# Redesigning a nanobody against a bacterial toxin

A glutamate on one of the target's helices is held by three residues of the starting nanobody at once, through hydrogen bonds and a salt bridge. The target is the cytotoxic translational repressor of a toxin-antitoxin stability system from the Terrabacteria group, possibly a single domain of it.

Target sequence: MPTFETHPRFERDVAKLTQEQYTQWKRALKVFIEAVNTRQFPPHLRVKRVRSVQGVWEMSWAEDGRATFEYGDERRQGETHVYWRRVGTHDIFRNP

Starting nanobody: EVQLVESGGGLVKPGGSLRLSCAASGFTVRSKATAWFRQAPGKEREFVSAIDLVGDTEYADSVKGRFTISRDNAKNSLYLQMNSLRAEDTAVYYCAAQRESNFVLTTEEDYDYWGQGTLVTVSS

This is the structural model for those sequences.
Amino acid sequence: MPTFETHPRFERDVAKLTQEQYTQWKRALKVFIEAVNTRQFPPHLRVKRVRSVQGVWEMSWAEDGRATFEYGDERRQGETHVYWRRVGTHDIFRNP
Amino acid sequence: EVQLVESGGGLVKPGGSLRLSCAASGFTVRSKATAWFRQAPGKEREFVSAIDLVGDTEYADSVKGRFTISRDNAKNSLYLQMNSLRAEDTAVYYCAAQRESNFVLTTEEDYDYWGQGTLVTVSS
């Protein structure tokens, strides 16, 4: 199982999600959790690098839903550590 | 600065109900794993209930079916609804959160932020 850390901006982003968006986010996050240790992400998550910021990755959790993250140093041996940066609509790419 | 402040404790008769609240500041409750623990006099602190990072809940066997954990995003708060209370539920109840969320929910060492507790006394 992975471990997660969150940026303060991510904290504010999550607080702004509607209940419907939050439900969509949770569903996608469950799929992400299952895939991140093998790095074999299902195509619908659209996991890829954010070109404008080194080390930052993006994923999709809804048609208009996006999130950004970084890989961090492992906190538990053999478990991927993810640092969540943003979650929201595509507008988050103004400052991913 | 992260803060967790519990409230809602008190004296209640067996079979009664009580709702505990935990107001959080410095983080967003629905972005982290959060939990309730309790400590009876003379005993070690024990796990009661948690909501993990993806919103799934876990309960100690001793409280399943009687207690319900929930969150309120607008108030940035964690709750514990306690029904069918028993004398053995008497304890100080603590709200807790993981700084680095993981899926090991029942171990107090994995929680970094703690409230000061609220006393629940179940007595005739």

Every structure and change in binding described here is computed, not measured. Numbering runs sequentially along each chain, without an antibody scheme.

That glutamate is E11, and its partners are T28, S31 and K32 in the binder's first recognition loop, CDR1. CDR2 lies against target F4, L29 and K30. CDR3 runs beside the target's first strand and reaches target R75 and R76. Each variant is made from the best design so far, called the incumbent.

1. With T28→Y and F103→V, predicted affinity decreases sharply. In the incumbent, T28 of CDR1 hydrogen bonds with target E11, while F103 of CDR3 rests against target M1, P2 and I33. Tyrosine may be too long to copy threonine's bond, and valine too small to replace a ring. The variant has no reliable bound structure, so both explanations are guesses.

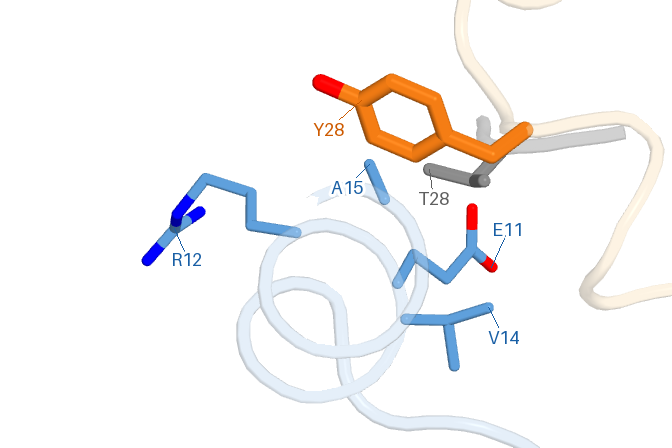
The T28→Y edit near target E11 and A15, with the old side chain gray, the new one orange and target residues blue. Only one of the repeated predictions is pictured each time, with dashes for its possible hydrogen bonds; the description keeps to bonds found in a majority of the models.

2. The variant carrying R30→M and N102→W is predicted to bind far worse, and its placement on the target is uncertain. Binder R30, in CDR1, hydrogen bonds to the backbone of target V14 and L17, which a methionine side chain cannot do. N102, in CDR3, only grazes target P2, T3 and R76, where tryptophan might not fit.

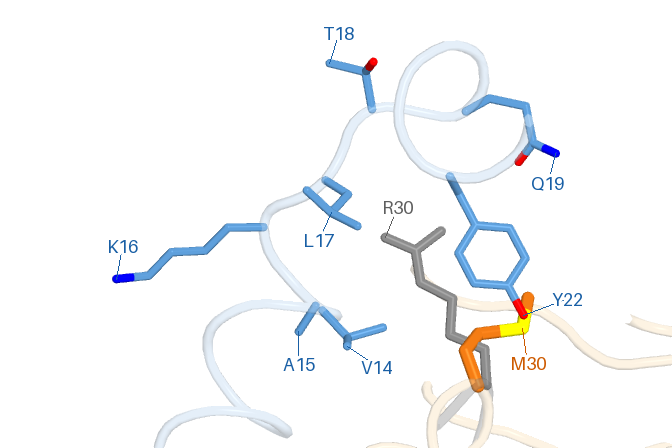
R30→M beside target V14, L17 and Y22.

3. Putting two leucines into CDR1, T28→L and R30→L, scores far below the incumbent. Both edits remove side chains that hydrogen bond to the target's backbone. The new contacts cannot be trusted, but covering polar backbone groups without offering them a partner is generally costly.

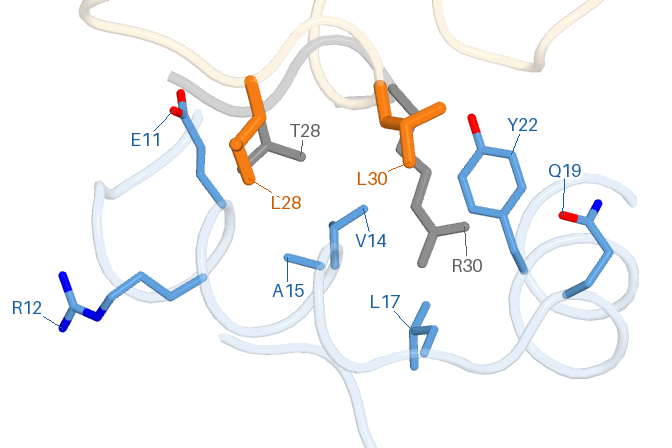
T28→L and R30→L near target E11, V14, L17 and Y22.

4. Together, D56→F and E100→D are predicted to be strongly deleterious, and no dependable complex emerges. Phenylalanine cannot keep the salt bridge from D56 in CDR2 to target K30. Aspartate preserves the charge of E100 in CDR3 but is one carbon shorter, which could strain its bridge to target R75.

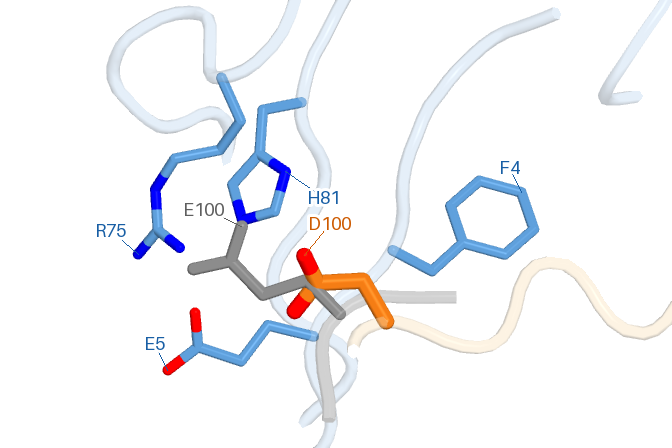
E100→D among target E5, R75 and H81.

5. F27→R with D110→K brings a large decrease in predicted affinity. Binder F27, in CDR1, only brushes target E11 and may matter more as a support for its own loop. The CDR3 edit reverses a charge that pairs with target R76. Repulsion is plausible, though there is no trustworthy structure to show it.

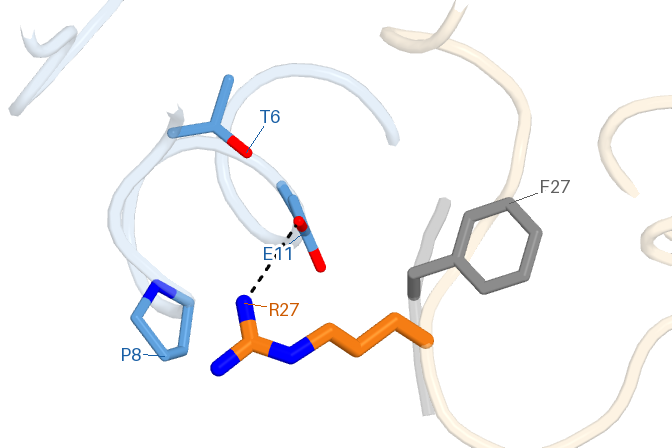
F27→R near target T6, P8 and E11.

6. Two CDR3 edits, N102→I and D110→N, score far below the incumbent and leave the binding mode unresolved. The first makes a marginal contact near target T3 hydrophobic. The second keeps aspartate's shape but removes the charge needed for the salt bridge to target R76. Either could be responsible.

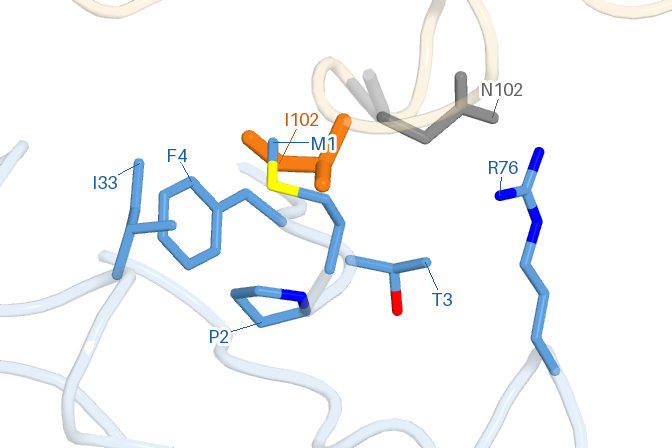
N102→I beside target P2, T3 and R76.

7. With S31→D and S101→V, the modelled interface deteriorates so badly that its contacts are unreliable. Binder S31 hydrogen bonds to target E11, so aspartate would probably set two negative charges side by side. Binder S101 bonds backbone to backbone with target F4. Valine could keep that bond in principle, but its branched side chain may crowd the pairing.

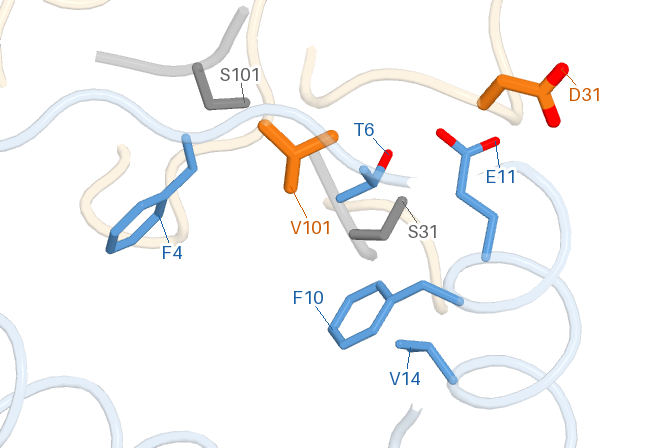
S31→D and S101→V near target F4, E11 and V14.

8. Combining F27→K and E100→H gives a nanobody predicted to bind much worse, with no clear position on the target. Lysine replaces the ring that may brace CDR1. In CDR3, histidine gives up the salt bridge to target R75, though it also removes an acid from beside target E5. The cost cannot be divided between the edits.

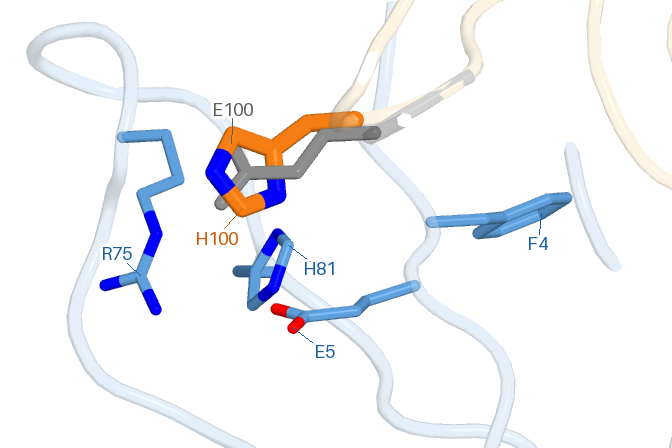
E100→H among target E5, R75 and H81.

9. After V54→A and N102→L, predicted affinity decreases steeply. Binder V54, in CDR2, sits against target L29 and K30, and alanine would cover less of that helix. Leucine adds hydrophobic bulk where binder N102 hardly meets the target. Without a dependable structure, lost packing remains only a possible cause.

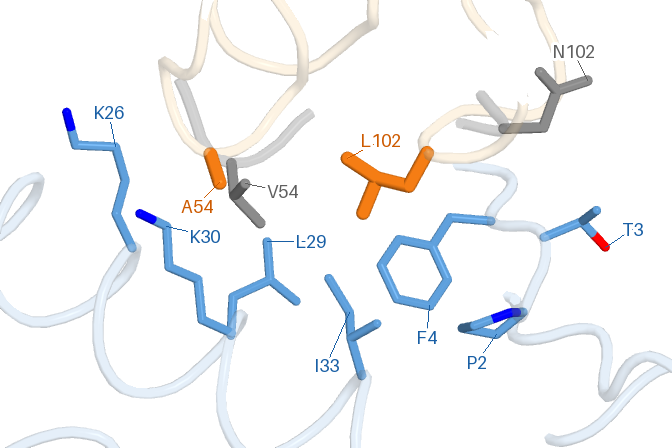
V54→A and N102→L with target T3, L29, K30 and R76.

10. The CDR1 pair F27→P and S31→R is predicted to be highly deleterious, yielding no credible complex. Arginine's charge complements target E11, but the small serine it replaces already bonds to that residue and fits against target V14. There may be no room for more, and proline could also distort the loop.

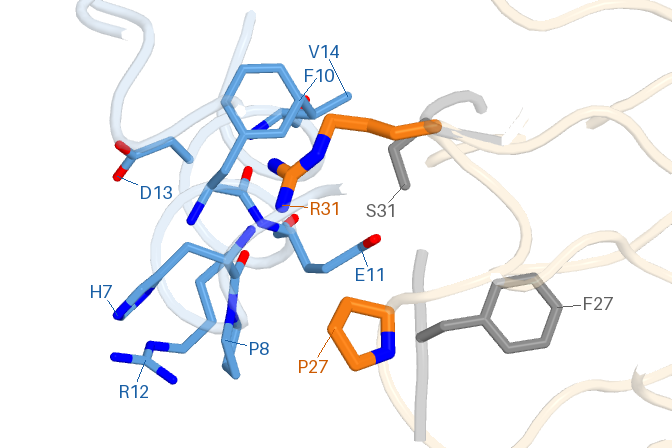
F27→P and S31→R near target F10, E11 and V14, with the variant laid onto the incumbent's pose.

11. L53→I and F103→I together score far below the incumbent. Binder L53, in CDR2, contacts target F4 and L29, while binder F103 covers target M1, P2 and I33. Both positions stay hydrophobic, which suggests a problem of shape or size, although the new arrangement is too uncertain to inspect.

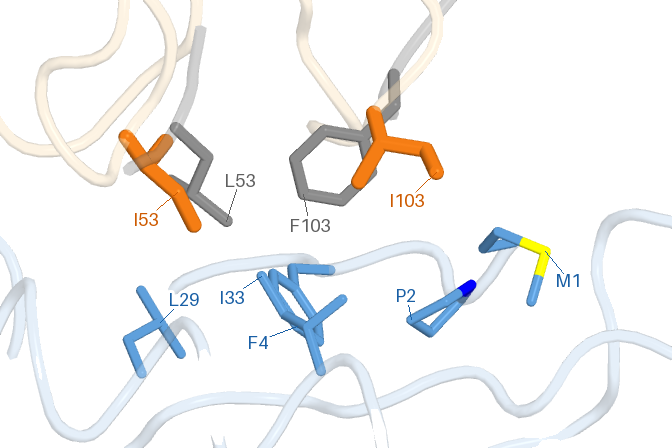
L53→I and F103→I with target M1, F4, L29 and I33.

12. With D52→S and V54→L in CDR2, predicted affinity increases. Leucine keeps valine's contacts with target L29 and K30 and extends to I33, plausibly burying more of this hydrophobic patch. Binder position 52 has no steady target contact before or after, but could act through loop shape or charge. Despite losing the salt bridge from binder D56 to target K30, this variant becomes the incumbent.

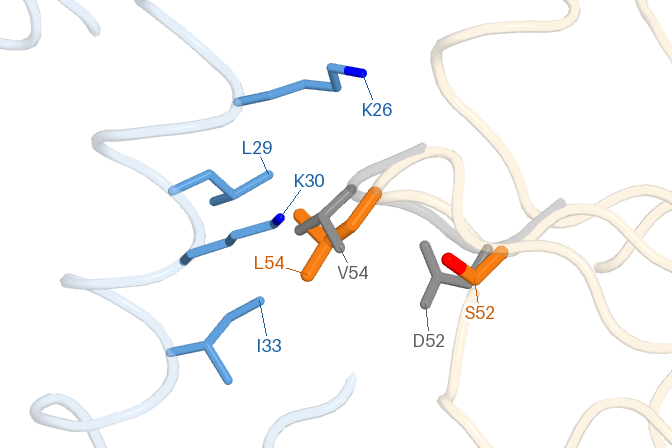
D52→S and V54→L with target L29, K30 and I33.

13. The variant with F27→R and R99→S is predicted to bind far worse than the new incumbent and cannot be placed reliably. Serine removes the salt bridge from R99 in CDR3 to target E5. Binder F27 makes little target contact, so any cost of replacing it may again be structural.

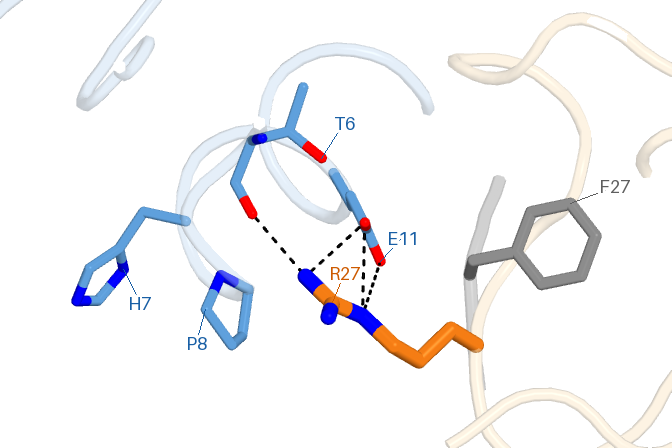
F27→R near target T6, H7, P8 and E11.

14. When G55→D joins E100→Y, the modelled interface improves, and both edits are carried forward. In CDR2, D55 forms a salt bridge with target K26 where glycine had no steady contact. In CDR3, Y100 still lies against target E5 and R75, giving up the bridge to R75 but ending the like-charge encounter with E5. Either edit could explain the gain. Elsewhere, binder L54 picks up target K26 and binder F103 picks up target F4, while target Y22 trades a hydrogen bond with framework R71 for one with the backbone of binder L53.

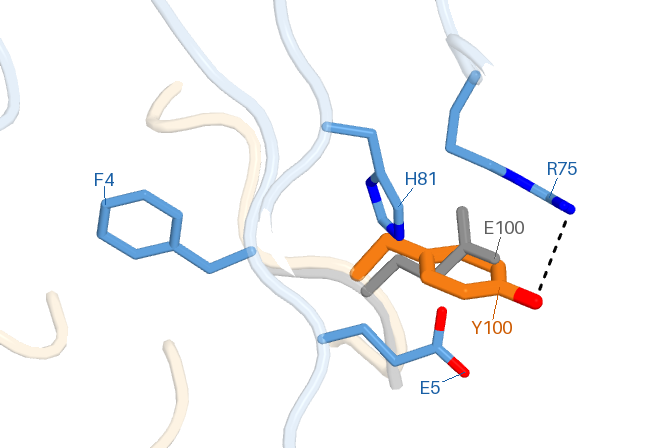
E100→Y among target E5, R75 and H81.

15. R30→V plus Y100→W scores below the incumbent. Tryptophan adds target T3 and R76 to tyrosine's contacts. Valine still touches target Y22 but loses arginine's hydrogen bonds, including those to the backbone of target V14 and L17, and CDR2 loses contacts with target Y22 and K26. These losses may outweigh the larger ring's reach, if that reach helps at all.

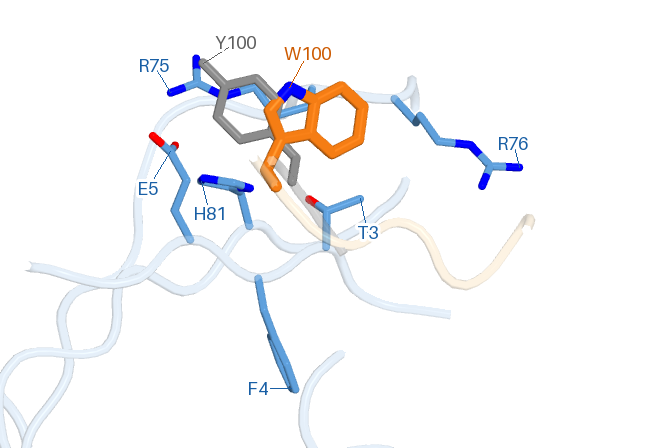
Y100→W with target T3, E5, R75 and R76.

16. On making Y100→H and N102→I, predicted affinity decreases. Histidine keeps contact with target E5 and R75 and adds H81, while isoleucine settles against target T3 and R76, which asparagine only skimmed. Binder F103 loses target F4, but with several contacts gained, the structure does not readily explain the decline.

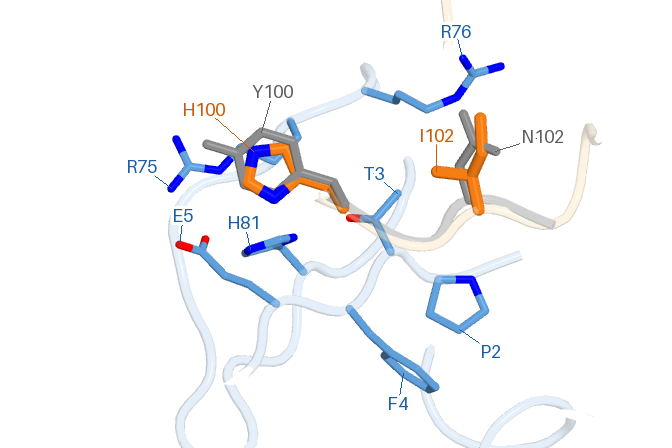
Y100→H and N102→I near target T3, E5, R75, R76 and H81.

17. The pairing of L53→I and D110→E is predicted to be beneficial, and both edits are kept. Binder D110 has no steady target contact in the incumbent, and the longer glutamate restores the salt bridge to target R76, a plausible source of the gain. Binder I53 stays against target F4 but loses the backbone hydrogen bond to target Y22, and its neighbour L54 shifts from target K26 back to K30. Since L53→I is tolerated here, F103→I looks the likelier problem in variant 11, although the backgrounds differ.

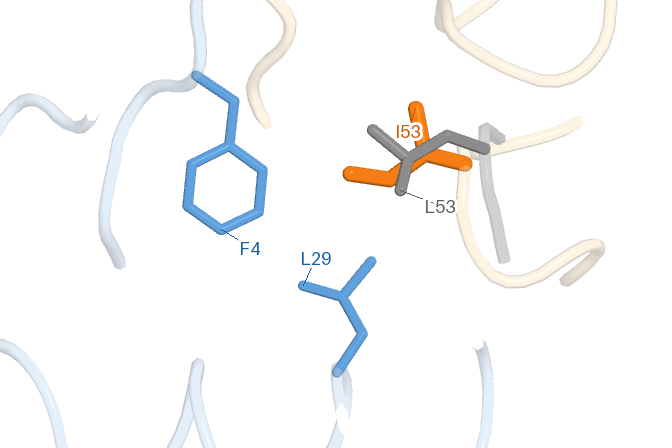
L53→I beside target F4 and L29.

Variant 17 is the best design overall. It carries D52→S, L53→I, V54→L, G55→D, E100→Y and D110→E, has a confidently modelled interface, and is predicted to bind far better than the start.

Final sequence: EVQLVESGGGLVKPGGSLRLSCAASGFTVRSKATAWFRQAPGKEREFVSAISILDDTEYADSVKGRFTISRDNAKNSLYLQMNSLRAEDTAVYYCAAQRYSNFVLTTEEEYDYWGQGTLVTVSS

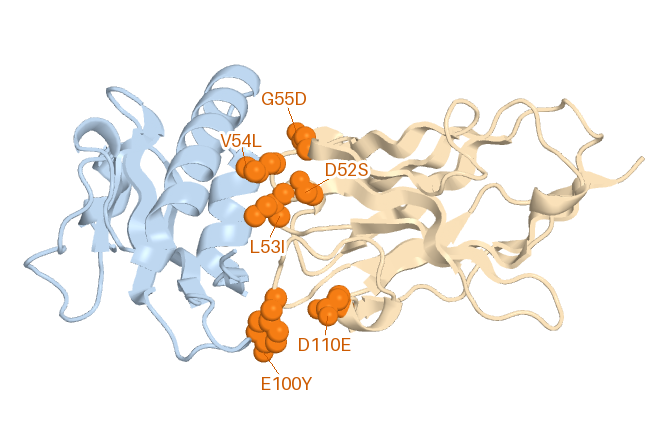
The whole final complex, with the target pale blue, the binder pale orange and side chains that differ from the start as orange spheres.

What does this target want from a binder? Every edit comes paired with another, so preferences at single positions are inferences. In CDR1, the predictions favor keeping the polar trio T28, S31 and K32 around target E11, along with F27 and R30. In CDR2, they favor a branched hydrophobic residue at 53 against target F4, leucine at 54 to span target L29, K30 and I33, and an acid at 55 for target K26.

In CDR3, they favor tyrosine at 100 beside the opposite charges of target E5 and R75, the small S101 paired with the backbone of target F4, the ring of F103 on target M1 and I33, and an acid at 110 long enough to reach target R76. The edits to avoid are those seen only in variants predicted to bind worse, notably replacing binder F27, R99 or N102, making 28 or 30 hydrophobic, placing a charge at 31, shrinking 54 or 103, and removing the negative charge at 110.